# Nanobody variants against a Burkholderiales DUF4325 protein

The target was a DUF4325 domain-containing protein from Burkholderiales.

Target sequence: MISIARDFSLSPAARYRKEGPNSGQRFREELLYPPLAAGQKVIVNLDGAVGYGSSFLEEAFGGLIRSGLTLDELESRLTIESKLATYKNRVWRYIRSAAALARPRG

Starting nanobody, numbered sequentially rather than by an antibody scheme: QVQLQESGGGLVQPGGSLRLSCAASGFTIDDALLSWVRQAPGEGREWVSSIYGPEGSTYYADSVKGRFTIARDNVKNTLYLLMDSLKSDDTAVYYCARFTFNPKRNSWGQGTQVTVSS

The predicted pose of the binder on its target:
């Protein structure tokens, strides 16, 4: 289990590393991606942080698709835990939106 | 061409220690995401530890925190896993991996066997 508040930051913020140390890009690249790329099932707990902006969540989770993981892999390996259902729903919306953009369109 | 080759595995008693090495070629290790991943017989792969970037930020799975240390030697282009307080649950083949942000370009070593038995 990865807890963002415990293992990354109480104040996750921004999209890219250039914008600060608690960015969605850094979380994805350094904590989230390695176990998923190894083929491991991963639980991410969102509770305890002060909040999440759309840029953080979209880069952290939609960025997994852009990094080449498939929607099927994420649906089978990734679980999101949050007391606020809206954060869980937004995470999966970002993943599915990134997957739709990655499909060949011809 | 990227190549990764592990060594240092072996048989050890519970409570013992081992140092695994991963010799890397075809890239510089100080700007890569390098990881140790293990697989026990009949089980899925388990990520163990990573080191990333010029500053050498390190990350550990909960199952190994406080017992394992990931390190690298940028002069020898070699990644290490120092394993202390080994338990039977640590028995696995240990792989060195270079993760890129294109999974088709990820690289894996051949693995080295670690066996912890009484």

All structures and binding changes described here were computed, and none was measured.

## 1. Y59S

Replacing the nanobody's Y59 with serine made the modelled interaction much weaker. In the parent, here the starting design, this CDR2 tyrosine hydrogen-bonded to target E30 and lay against target E30 and L31. The variant could not be placed reliably on the target. Serine kept a hydroxyl, but probably lacked the reach and the ring surface to do either job.

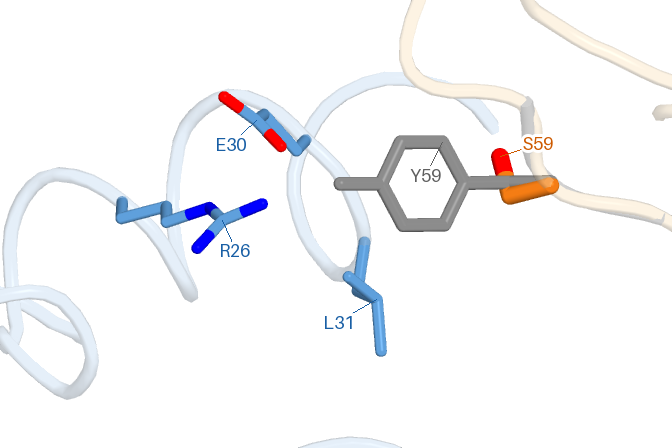
Y59S near target R26, E30 and L31, with the variant laid onto the parent's pose, the old side chain in gray, the new one in orange and target residues in blue. Each close-up shows one of several predicted models, with close polar atoms joined by dashes; only those that persist from model to model count as bonds in the text.

## 2. N102D

With N102D in CDR3, predicted binding was reduced. The asparagine had only grazed target S67, and the variant's binding geometry was uncertain. Aspartate is about the same size, so the added charge or the lost amide donor may have mattered, but such a faint contact did not explain the result.

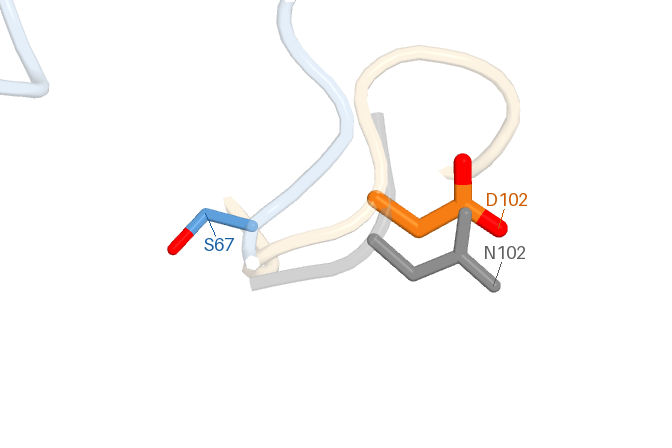
N102D beside target S67.

## 3. T58I

The CDR2 replacement T58I left predicted binding essentially unchanged. Neither threonine nor isoleucine made a consistent contact with the target, even though the position was next to the nanobody's Y59. The parent kept its threonine.

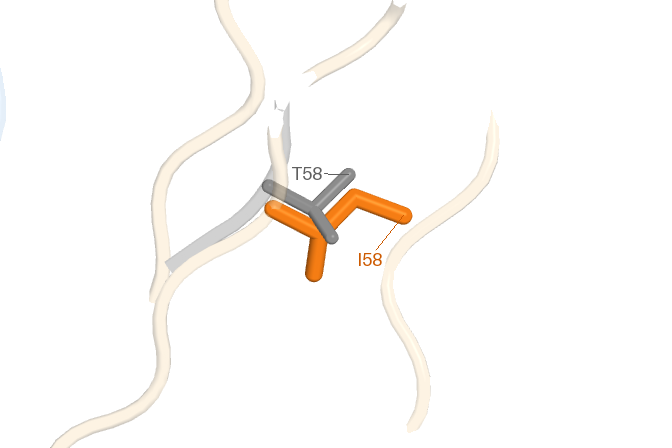
T58I, with no target residue close enough to be drawn.

## 4. S50W and Y52H

A variant combining S50W and Y52H in CDR2 was expected to be a much weaker binder. In the parent, S50 brushed target P34, while Y52 rested against target R17 and E30. No dependable complex emerged for the variant. Tryptophan could have crowded the interface and histidine could have covered less of it, but this variant alone could not separate the effects.

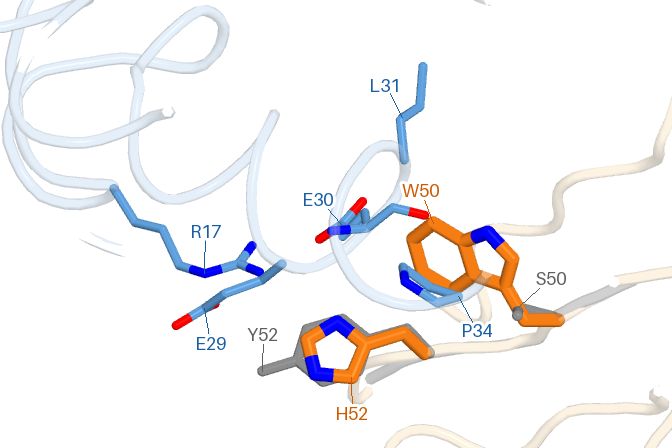
S50W and Y52H laid onto the parent's pose, with target R17, E29, E30, L31 and P34.

## 5. F101M

The modelled interaction got weaker with F101M in CDR3. The phenylalanine had sat against E29 and Y33 on a helical stretch of the target, whereas the methionine variant had no clear binding mode. Methionine is also hydrophobic, which suggested that the flat, rigid ring offered something a flexible chain could not.

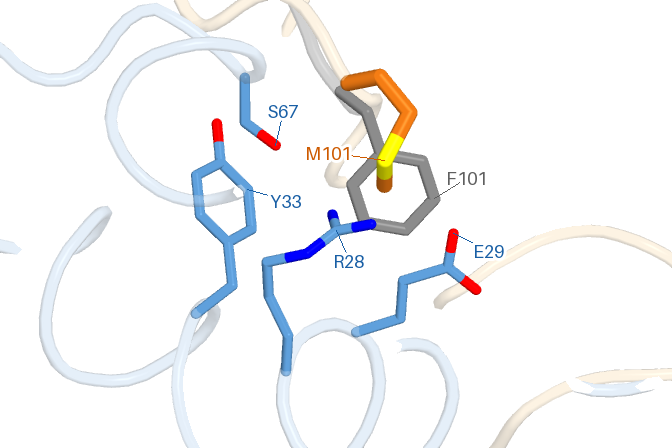
F101M among target R28, E29, Y33 and S67.

## 6. L33Y

In CDR1, L33Y sharply reduced predicted binding. The leucine had made a nonpolar contact with target P34, and the variant's position on the target was unresolved. A plausible reading was that the longer, stiffer tyrosine did not fit the space beside that proline.

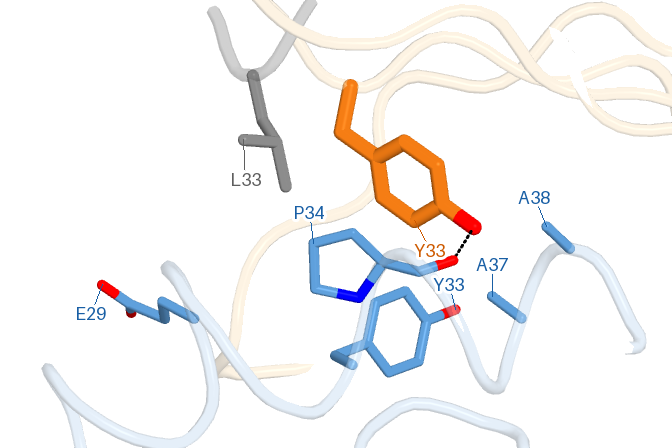
The nanobody's L33Y with target E29, Y33, P34, A37 and A38.

## 7. S50W

On its own, S50W made the modelled interaction far weaker. The small serine already reached the edge of target P34, so there was probably no room for an indole, although the predicted complex was too uncertain to show a clash. This replacement was enough to produce a loss like that of variant 4, leaving the effect of Y52H unknown.

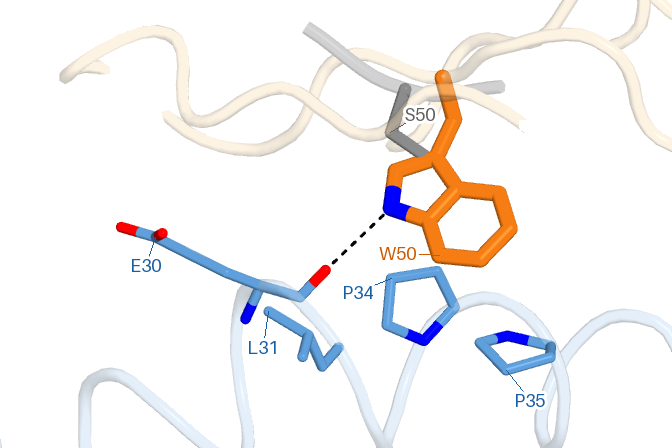
S50W near target E30, L31, P34 and P35.

## 8. F101Y

The F101Y variant was expected to be a weaker binder than the parent. It added only a hydroxyl to the ring that had met target E29 and Y33, yet no trustworthy arrangement was obtained. Together with the methionine result, this suggested a preference for a ring without a polar tip.

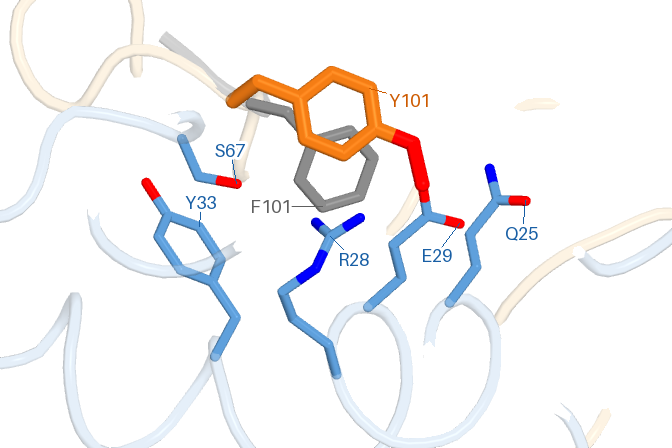
F101Y with target Q25, R28, E29, Y33 and S67.

## 9. R105G

Predicted binding improved with R105G in CDR3. Neither arginine nor glycine touched the target consistently, so direct contacts did not account for the gain. Glycine may have let the loop adopt a better shape, or removing the charge may have helped. This variant became the parent.

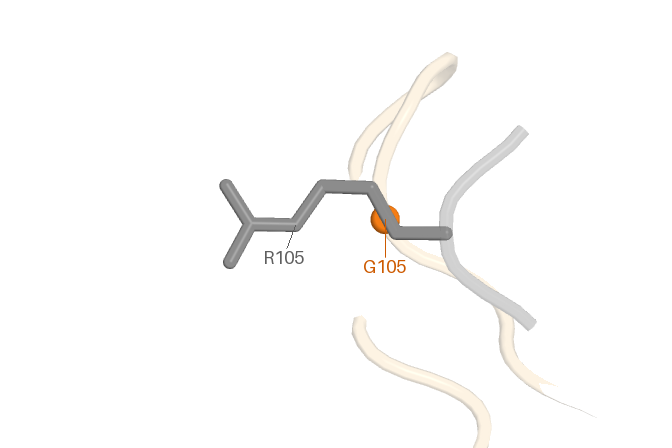
R105G, with no target residue near enough to show.

## 10. D30G and S57N

Pairing D30G in CDR1 with S57N in CDR2 strengthened the modelled interaction. The nanobody's position 30 had no persistent target contact before or after. At position 57, serine had none either, but asparagine just reached target E30. An amide is a reasonable partner for a carboxylate, though neither replacement was tested alone and neither could take the credit. Both were carried forward.

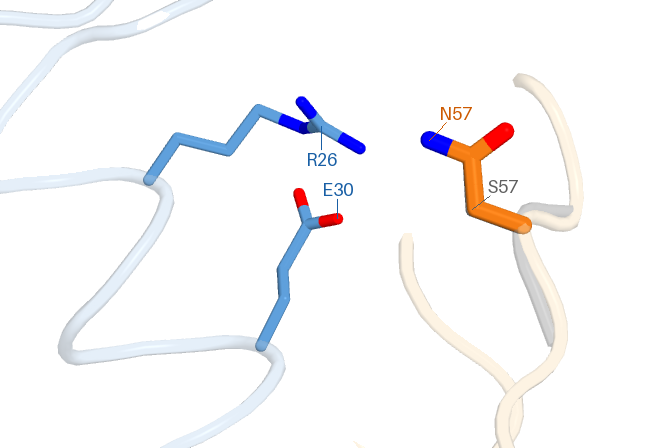
S57N near target R26 and E30.

## 11. N57D

Changing the new asparagine to aspartate, N57D, reduced predicted binding. The light contact with target E30 gave way to a negative charge close to that glutamate. Since the side chain's shape hardly changed, repulsion was the likeliest explanation, and N57 stayed in the parent.

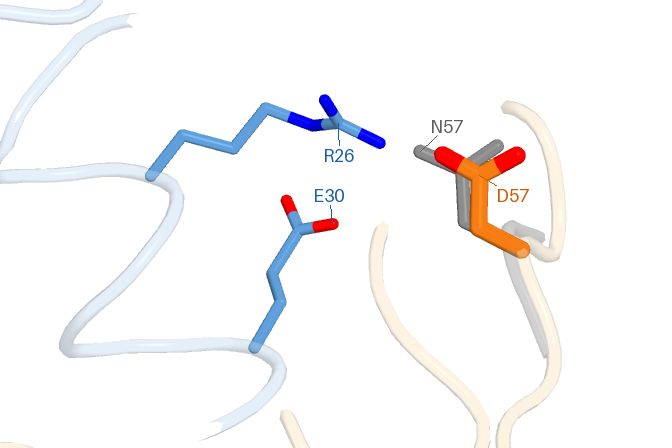
N57D beside target R26 and E30.

## 12. S50Y

S50Y gave a variant expected to bind much more weakly. Serine had lightly touched target P34, while the tyrosine variant could not be positioned with confidence. As with tryptophan, a large aromatic side chain probably needed more room than this site offered.

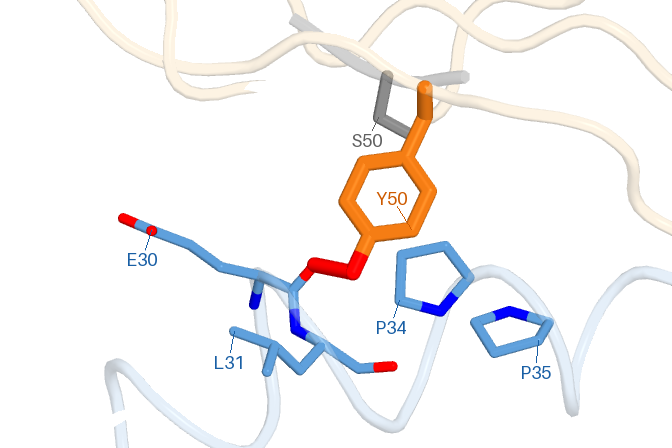
S50Y with target E30, L31, P34 and P35.

## 13. S50G

With S50G, the modelled interaction got weaker. Glycine lost the marginal contact with target P34, and a hydrogen bond gained between the nanobody's N57 and target E30 did not compensate. The penalty was milder than for the aromatic replacements. Serine may have filled a small gap or steadied the local backbone without crowding the target.

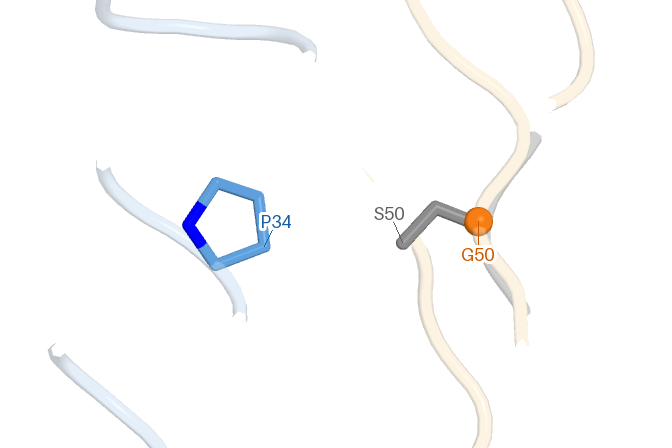
S50G beside target P34.

## 14. P103G

The CDR3 replacement P103G improved predicted binding. In the parent, proline leaned on target G68, whereas glycine skimmed target R66, S67 and G68, where a helix ran into a loop.

Contacts also changed over in CDR2. The nanobody's Y52 gained a hydrogen bond to target R17 and its N57 gained one to target E30, although its E55 now sat near the like charge of target E30. Removing the rigid proline may have let the whole nanobody settle a little differently. This variant became the parent.

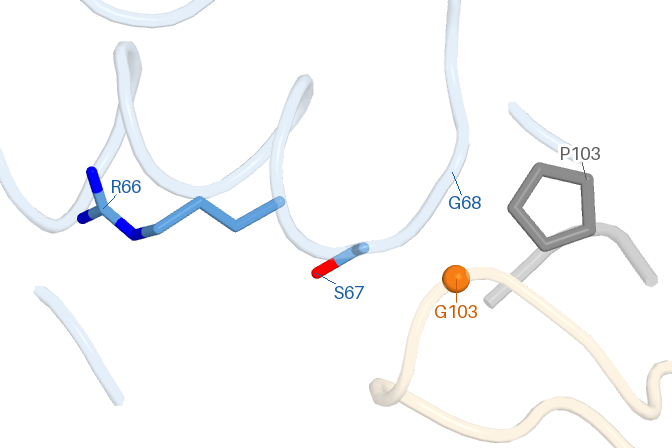
P103G near target R66, S67 and G68, with the old binder laid onto the new pose.

## 15. N102Y

Predicted binding fell steeply with N102Y. Locally, a glancing contact with target R66 was merely exchanged for one with target S67. Elsewhere, however, the nanobody's L33 lost its packing against target P34, and its F101 came away from target Y33. The bulky ring probably shifted CDR3 or the binding angle, sacrificing more useful contacts than it made.

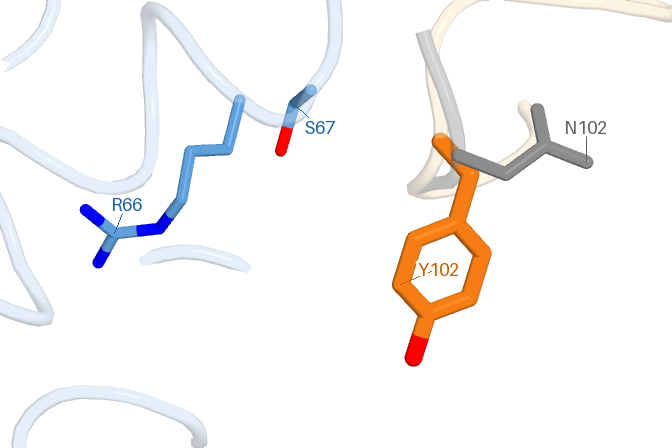
N102Y with target R66 and S67.

## 16. F101Y

Made this time in the parent carrying P103G, F101Y again weakened the modelled interaction. Phenylalanine had contacted both E29 and Y33 of the target, but tyrosine kept only the E29 contact. Accommodating the hydroxyl may have pulled the ring away from target Y33, which would also fit variant 8.

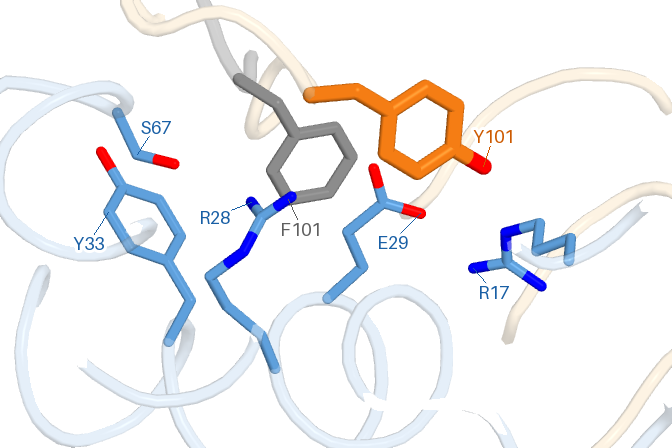
F101Y among target R17, R28, E29, Y33 and S67.

## 17. E55R

The CDR2 charge reversal E55R was expected to give a much weaker binder. The glutamate had been close to target E30, so a positive residue might have formed a salt bridge. Instead, arginine found no lasting partner on the target, and the nanobody's Y52 lost its hydrogen bond to target R17. This patch carried both charges, and the new arginine may have repelled target R17 or disturbed CDR2. The parent was retained.

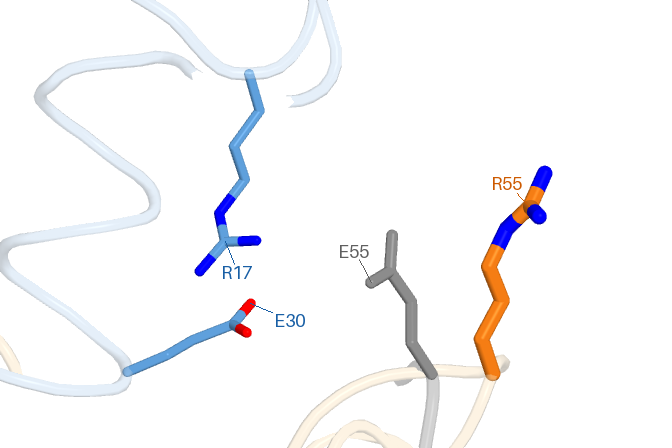
E55R near target R17 and E30.

## The best design and what the target wants

Variant 14 ranked best overall. It carried D30G, S57N, P103G and R105G, had a confidently modelled interface, and was predicted to bind much more strongly than the starting nanobody.

Final sequence: QVQLQESGGGLVQPGGSLRLSCAASGFTIGDALLSWVRQAPGEGREWVSSIYGPEGNTYYADSVKGRFTIARDNVKNTLYLLMDSLKSDDTAVYYCARFTFNGKGNSWGQGTQVTVSS

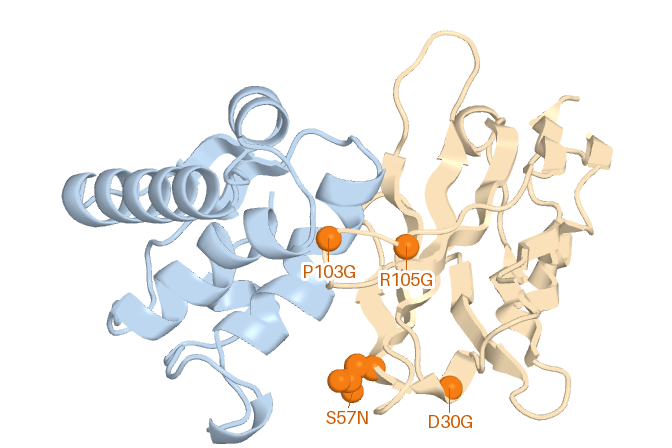
The whole final complex, with the target in pale blue, the binder in pale orange and side chains that differ from the start as orange spheres.

The predictions favored a close-fitting nonpolar surface over the target's helical Y33, P34, P35, A37 and A38. The nanobody's L33, W47 and F99 gathered around target P34, with W47 also making a backbone hydrogen bond to target Q40. Framework V37 and W108 covered target A38, and F101 in CDR3 lay against target E29 and Y33. Of these nanobody positions only 33 and 101 were varied: leucine was favored over tyrosine at 33, and phenylalanine over methionine or tyrosine at 101.

Around target R17 and E30, the favored design used neutral hydrogen-bonding side chains: tyrosines at nanobody positions 52 and 59, which also supplied packing, and asparagine at 57. Its N106 added a hydrogen bond to target Y33.

Elsewhere in the nanobody, the predictions favored serine at 50, asparagine at 102, and glycine at 103 and 105, perhaps for the freedom it gave CDR3. They disfavored aspartate at 57 or 102 and glycine at 50. The largest predicted penalties came from aromatic bulk at 33, 50 or 102, from shortening Y59 to serine, and from arginine at 55.